# Substitutions in a minibinder against the flagellar chaperone FliS

## The starting design

The starting design was a 93-residue minibinder that laid its first and fourth helices against a largely helical face of FliS, a bacterial flagellar secretion chaperone.

Target sequence: MFGGFGNRAAAYAKVSVETGVNTADPHKLILMLFDGALLQVRTAGIAIGNQDIPGKGTAISKAIEIIINGLKVSLDMNAGGELAQRLAALYDYMSERLLYANLHNSQPALDEVAGLLATLREAWAEIRSQVQPSAA

Starting binder sequence: SNNDEYEEIYKEDVELIKKLLRFLAAFLGVADKFDMEELLKELDGDDLEEAAFSIYDKLVDYFRENSEDAGDPYINRIIDLVGMLIKMLIEDN

Computed backbone of the complex, before any changes:
């Protein structure tokens, strides 16, 4: 248990508080990106069940956009080191699984991506509760 | 039942957009310059996209006109990420 600021995540949280962004936390934006991606994966699953091929394709494209251009782009590759590299590879994997789900109408592939997103989201929420701000 | 599932997703999209706009106002330090709860009521109306981006633009425009930090690349990346996520939640949902 740390009683002070000792890493880049802690310094980031301090800057947010001291610059007058007193109720906003960039860590919350990461959680909302996870939530948005999860909603699009759920929408794709509903669309598959309804045989709504255009709706499926759109929802999958939006999920990939949020994952790659939201979550992956938010990684600080220079400061995040090996963890950031592993997360980037995991986001790429999710995109590949979503493309597979699109091609094969695969609920199991959607469920896999949703599970990964939910697990990562919970881990991010846990880091905040331990006074460990977002690494983005 | 299918309509119920899409309706639940839409409601969650609206609530997430509200959270995003509250976050943006607070992040930019402009939340106290607006009646945010009154503005956010517009998202319960008929044109979600127009309401969401009208509010987004008001917050961002005020920040850019009134802040010494308007050119900060990190702040502008956050603005862009919020806008991207709002767009992904609105179109075709």
């Amino acid at each position: 248990m740390f009683g002070g600021f000792g890493n880049r995540a802690a310094a980031y949280a301090k800057v947010s508080v001291e610059t007058g962004v007193n109720t906003a936390d960039p860590h919350k934006l990461i959680l909302m990106l996870f939530d948005g991606a999860l909603l699009q994966v759920r929408t794709a699953g509903i669309a598959i069940g309804n045989q709504d091929i255009p709706g499926k394709g759109t929802a999958i494209s939006k999920a990939i956009e949020i994952i790659i251009n939201g979550l992956k782009v938010s990684l600080d590759m220079n400061a995040g080191g090996e963890l950031a590299q592993r997360l980037a590879a995991l986001y790429d994997y999710m995109s590949e699984r979503l493309l597979y789900a699109n091609l094969h109408n695969s609920q199991p592939a959607l469920d896999e991506v949703a599970g990964l997103l939910a697990t990562l989201r919970e881990a991010w929420a846990e880091i905040r509760s331990q006074v460990q701000p977002s690494a983005a | 039942s299918n309509n119920d599932e899409y309706e639940e997703i839409y409601k969650e999209d609206v609530e997430l957009i509200k959270k995003l706009l509250r976050f943006l106002a607070a992040f930019l330090g402009v939340a106290d310059k607006f009646d945010m709860e009154e503005l956010l009521k517009e998202l319960d109306g008929d044109d979600l996209e127009e309401a969401a981006f009208s509010i987004y633009d008001k917050l961002v425009d005020y920040f850019r006109e009134n802040s010494e930090d308007a050119g900060d690349p990190y702040i502008n990346r956050i603005i862009d990420l919020v806008g991207m996520l709002i767009k992904m939640l609105i179109e075709d949902n």

Binder helix 1 ran from the target's Asn50 and Ile46, past Arg42 and Met32, to the loop around Thr23. Helix 4 covered the target's Leu29, Met32 and Leu33 and reached Lys62, Glu65 and Ile66. All structures and binding effects described here were computed, and confirming them would take experiments. Each variant was built on, and compared with, the best design so far, called the incumbent.

## Ile9 to Leu and Asp92 to Ile

Binder Ile9, in helix 1, rested against the target's Arg42 and Ile46, while Asp92, in the C-terminal loop, touched target Thr58. With leucine and isoleucine in their respective places, the variant looked like a step backward in the predictions. Leu9 kept both neighbours and added target Thr43, and Ile92 met target Gln40 instead of Thr58. Either altered packing or the lost charge could have been responsible, and neither substitution was kept.

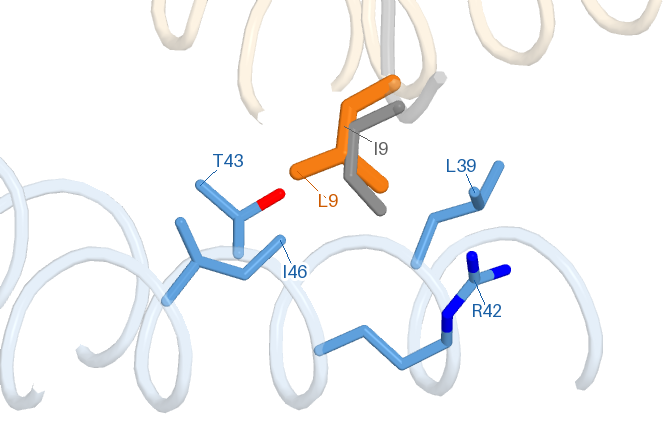
Binder Ile9 to Leu beside target Leu39, Arg42, Thr43 and Ile46, with the old side chain gray, the new one orange and target residues blue. Dashes in these pictures mark polar contacts in a single prediction; the description keeps to bonds found in a majority of the models.

## Met88 to Tyr

Binder Met88, in helix 4, lay across the target's Lys62, Glu65 and Ile66, with backbone hydrogen bonds to Gln40 and Lys62. With tyrosine there, predicted affinity decreased sharply. Tyr88 touched the same patch and hydrogen-bonded to target Glu65, but the backbone bonds disappeared. The long, rigid side chain may have displaced the end of the helix, a cost that new contacts with target Pro26 and Met77 elsewhere did not offset.

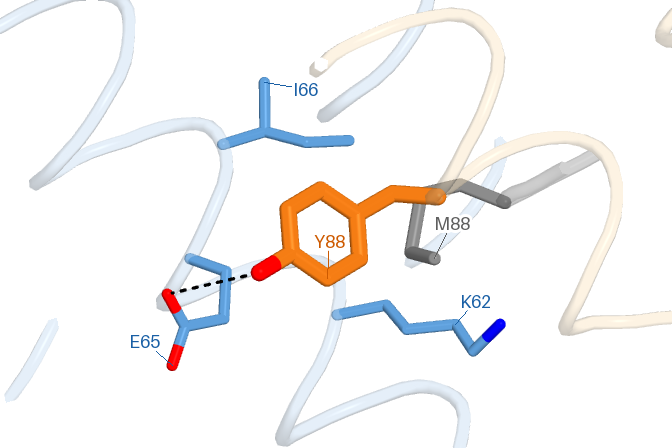
Binder Met88 to Tyr beside target Lys62, Glu65 and Ile66.

## Leu81 to Gln

Binder Leu81, in helix 4, made a hydrophobic contact with the target's Leu29. The glutamine variant was predicted to bind more tightly and became the incumbent. Gln81 hydrogen-bonded to target Ser74 and the backbone of Gly70. This position bordered both nonpolar and polar surface, and an amide probably satisfied groups that leucine could not.

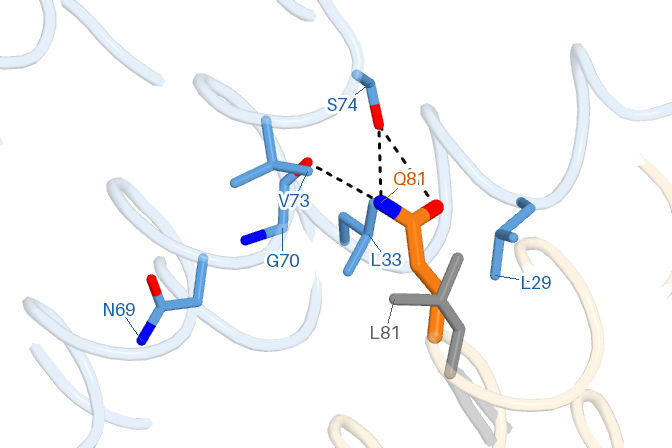
Binder Leu81 to Gln among target Leu29, Asn69, Gly70 and Ser74.

## Asp13 to Ile and Leu20 to Ala

In binder helix 1, Asp13 only grazed the target's Leu39 and Gln40, whereas Leu20 sat against Met32. Once both substitutions were made, the binder was expected to grip more tightly, and both were carried forward. Ile13 and Ala20 merely brushed target Leu39 and Met32, respectively. Elsewhere, binder Ile9 reached target Thr43, binder Gln81 replaced Val82 against target Leu29, and binder Leu85 left target Ile66. Removing a charge beside a leucine, or letting the helices resettle, might have helped, but neither substitution was tested alone.

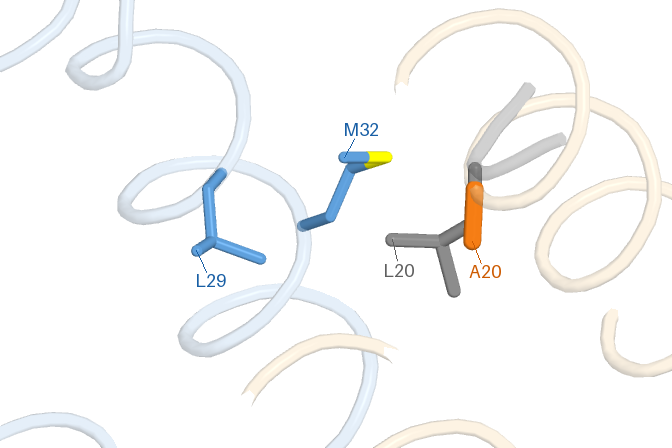
Binder Leu20 to Ala near target Leu29 and Met32.

## Met88 to His

Binder Met88 still covered the target's Lys62, Glu65 and Ile66, its backbone bonded to Gln40. The histidine variant's computed binding paralleled that of the incumbent, so methionine stayed. His88 preserved these interactions, although binder Ile9 lost target Thr43. Its ring, smaller than tyrosine's, apparently fitted without disturbing the backbone bond.

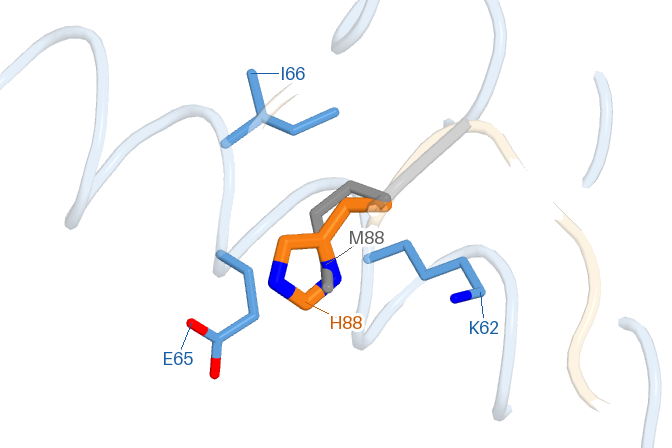
Binder Met88 to His beside target Lys62, Glu65 and Ile66.

## Glu12 to Asp and Asp92 to His

Binder Glu12, in helix 1, touched the target's Leu39 and formed a salt bridge with Arg42, while binder Asp92 now only skimmed target Thr58 and Lys62. The double substitution made no clear difference to predicted binding and was not kept. Asp12 retained the glutamate's interactions, His92 found no stable partner, and binder Leu16 gained target Leu39. A shorter acid seemed sufficient at position 12, though opposing effects could have cancelled.

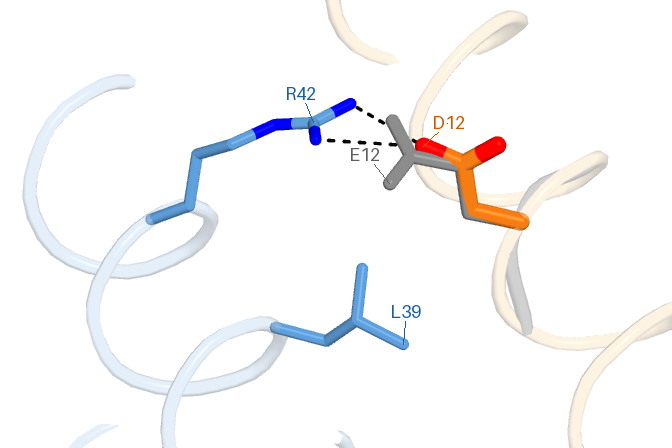
Binder Glu12 to Asp beside target Leu39 and Arg42, with the old binder laid onto the new pose.

## Gln81 to Glu

In the incumbent, binder Gln81 touched the target's Leu29 and hydrogen-bonded to the backbone of Asn69. The glutamate variant's predicted affinity decreased. Glu81 kept target Leu29 and bonded to Ser74 but made no backbone bond, and binder Ile9 lost target Thr43. Glutamate resembles glutamine in shape but cannot donate a hydrogen bond to a backbone carbonyl and is costlier to remove from water, which probably favored the amide.

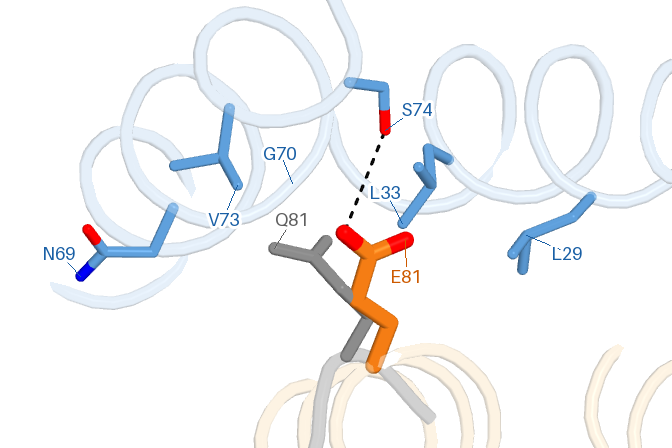
Binder Gln81 to Glu among target Leu29, Asn69, Gly70 and Ser74.

## Ile9 to Asp

Binder Ile9 nestled among the target's Arg42, Thr43 and Ile46. With aspartate there, the modelled complex was far less tightly bound than the incumbent's. Asp9 hydrogen-bonded to target Thr43 and still touched Ile46, but formed no salt bridge with Arg42. The polar bond was probably poor compensation for losing nonpolar surface and partly burying a charge.

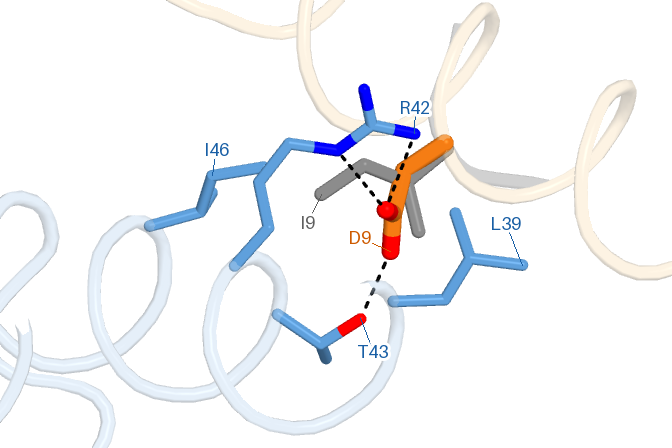
Binder Ile9 to Asp beside target Leu39, Arg42, Thr43 and Ile46.

## Ile9 to Trp

The same isoleucine, against target Arg42, Thr43 and Ile46, was next replaced with tryptophan. The binder was then predicted to hold the target far more loosely. Trp9 made only a hydrogen bond to target Thr43, while binder Asn2 and Tyr6 lost target Asn50 and Ile46, respectively. The bulky ring likely pushed the start of helix 1 away, suggesting that size mattered here as well as hydrophobicity.

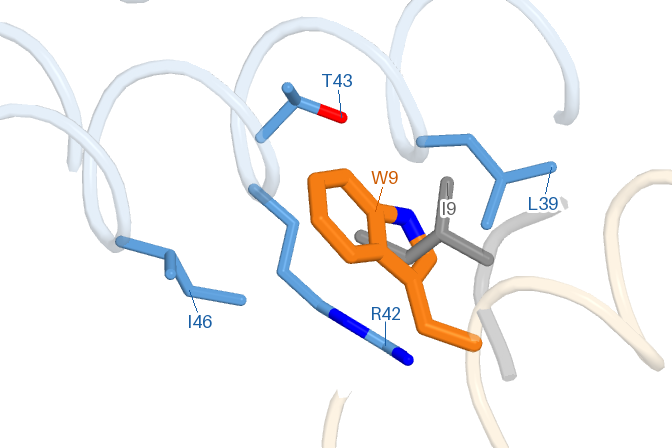
Binder Ile9 to Trp beside target Leu39, Arg42, Thr43 and Ile46.

## Tyr74 to Ile

Binder Tyr74, in helix 4, made only glancing contact with the target's Pro26. The isoleucine variant underperformed the incumbent in computed binding. Ile74 had no persistent contact with the target, but so small a change in contacts did not readily explain the result.

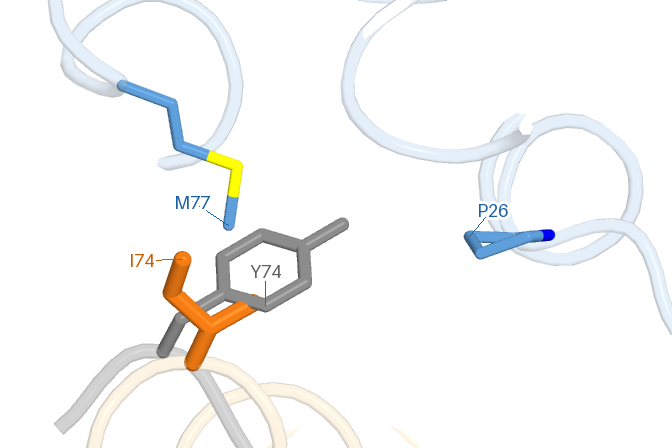
Binder Tyr74 to Ile near target Pro26 and Met77.

## Glu12 to Arg and Phe23 to Gly

Binder Glu12 paired with the target's Arg42, and Phe23, further along helix 1, spread over target Asp25, Pro26, Lys28, Leu29 and Met32. Replacing both looked like a large step backward in the predictions. Arg12 still touched target Leu39 but placed a positive charge near Arg42, Gly23 scarcely reached target Ala24, and the binder shifted on the target. Repulsion and loss of the ring were both plausible causes, which this variant could not separate.

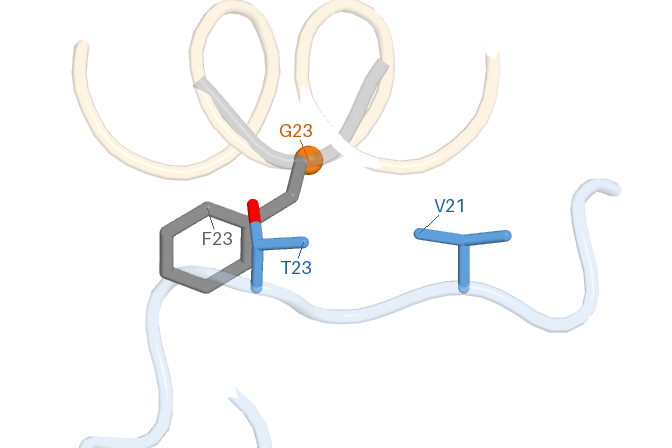
Binder Phe23 to Gly near target Val21 and Thr23, with the old binder laid onto the new pose.

## Leu16 to Asp

Binder Leu16, midway along helix 1, lay against the target's Met32 and Asp35. Predicted affinity fell steeply with aspartate there. The binder could no longer be placed reliably, so no new contacts could be assigned. Putting a carboxylate against a methionine and next to another acid probably disrupted the centre of the interface.

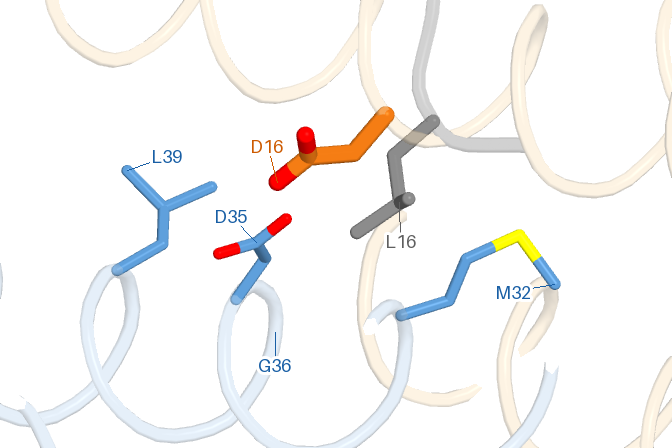
Binder Leu16 to Asp with target Met32, Asp35, Gly36 and Leu39.

## Phe23 to Val

Binder Phe23, whose ring spanned target Asp25, Pro26, Lys28, Leu29 and Met32, was now changed alone. The valine variant was predicted to bind much less tightly than the incumbent. Val23 reached only target Met32, which binder Ala20 also contacted. Although hydrophobic, valine was presumably too short to cover the patch.

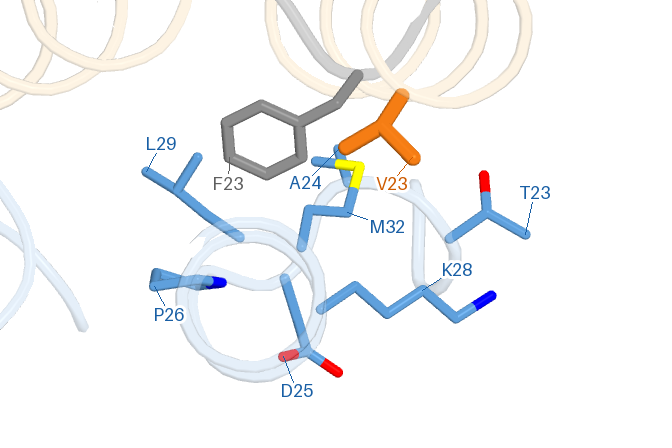
Binder Phe23 to Val beside target Asp25, Pro26, Lys28, Leu29 and Met32.

## Phe23 to Arg

Arginine next replaced binder Phe23 over the same target patch, from Asp25 to Met32. The variant was expected to associate less readily than the incumbent. Arg23 touched target Met32, as did binder Ala20, but brought its charge close to target Lys28. Its long chain may have filled more space than valine, while adding repulsion and failing to reproduce the ring's broad contact.

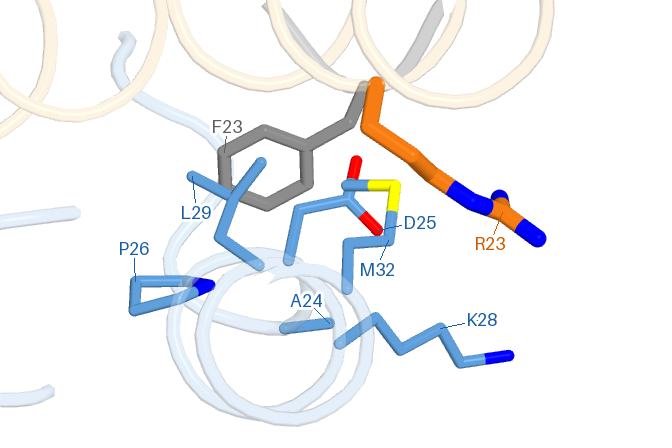
Binder Phe23 to Arg beside target Asp25, Pro26, Lys28, Leu29 and Met32.

## Glu91 to Pro

Binder Glu91, in the loop after helix 4, only brushed the target's Lys62. With proline there, the modelled grip tightened, and the variant became the incumbent. Pro91 touched target Lys62 just as lightly, while binder Ala20 settled against target Met32. The contacts offered little explanation; proline may have restrained the loop in a shape suited to binding.

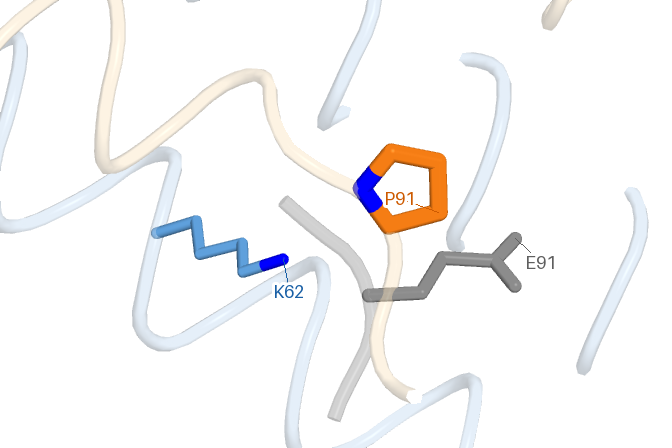
Binder Glu91 to Pro near target Lys62.

## Ala26 to Phe

Binder Ala26, late in helix 1, had no lasting target contact in the incumbent. The phenylalanine variant roughly matched the incumbent in predicted binding and was not kept. Binder Phe26 and Phe23 met target Ala24, and binder Tyr74 and Arg77 met target Met77. However, binder Ala20 lost target Met32 and Phe23 lost target Lys28, so gains at the rim may have been offset.

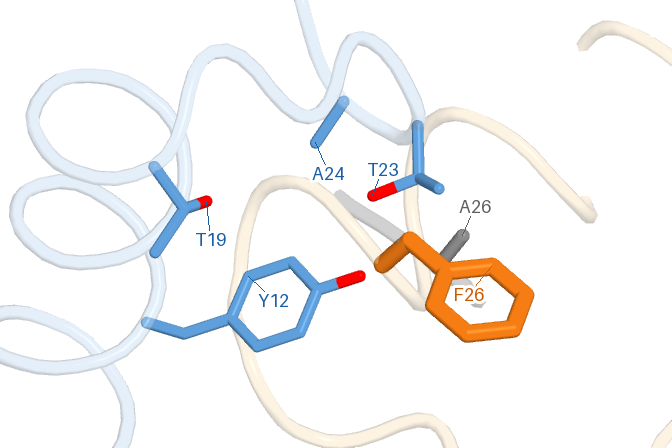
Binder Ala26 to Phe near target Tyr12, Thr19, Thr23 and Ala24.

## Phe23 to Trp

Binder Phe23 now rested on the target's Pro26, Lys28, Leu29 and Met32. The tryptophan variant looked about even with the incumbent in the predictions, and phenylalanine stayed. Trp23 kept those neighbours, added target Ala24 and Asp25, and hydrogen-bonded to the latter's backbone. Either ring apparently covered the important surface, with no net benefit from reaching into the target's loop.

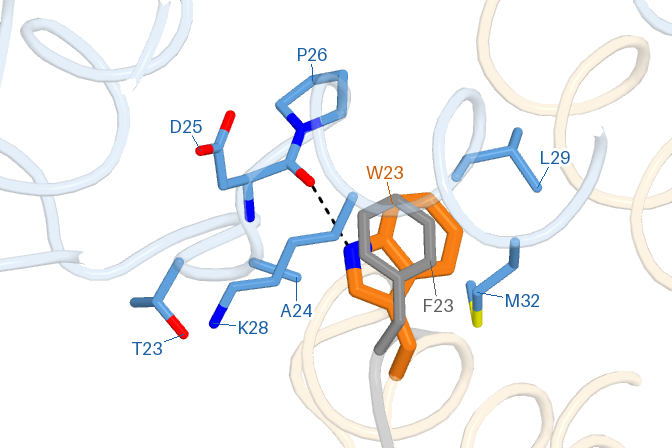
Binder Phe23 to Trp beside target Ala24, Asp25, Pro26, Lys28, Leu29 and Met32.

## The final design

The best design carried Asp13 to Ile, Leu20 to Ala, Leu81 to Gln and Glu91 to Pro. It was predicted to bind far better than the starting design, with a confidently modelled interface.

Final binder sequence: SNNDEYEEIYKEIVELIKKALRFLAAFLGVADKFDMEELLKELDGDDLEEAAFSIYDKLVDYFRENSEDAGDPYINRIIDQVGMLIKMLIPDN

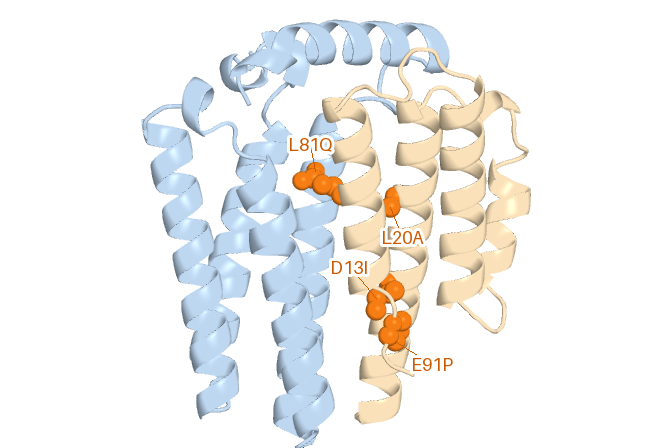
The final complex, with the target pale blue, the binder pale orange and side chains that differ from the start as orange spheres.

## What FliS wants from a binder

The predictions favored nonpolar cover for the target's Leu29, Met32 and Leu33, supplied by binder Leu16, an aromatic ring at position 23, and Ile78 and Leu85, which were never varied. Further along helix 1, they favored a medium-sized hydrophobic residue, isoleucine, at position 9 against target Ile46, and were consistent with an acid at position 12 facing target Arg42. Binder Ile13 and Ala20 were supported only as a pair.

On binder helix 4, the predictions favored a neutral amide at position 81, within reach of target Ser74 and the nearby backbone. They accepted methionine or histidine at binder position 88, and preferred tyrosine to isoleucine at 74 and proline to glutamate at loop position 91.

They disfavored aspartate at binder positions 9 and 16, a small or positively charged residue at 23, and oversized rings such as tryptophan at 9 or tyrosine at 88. An added hydrogen bond did not improve predicted binding when the side chain's size or charge appeared to suit the site poorly.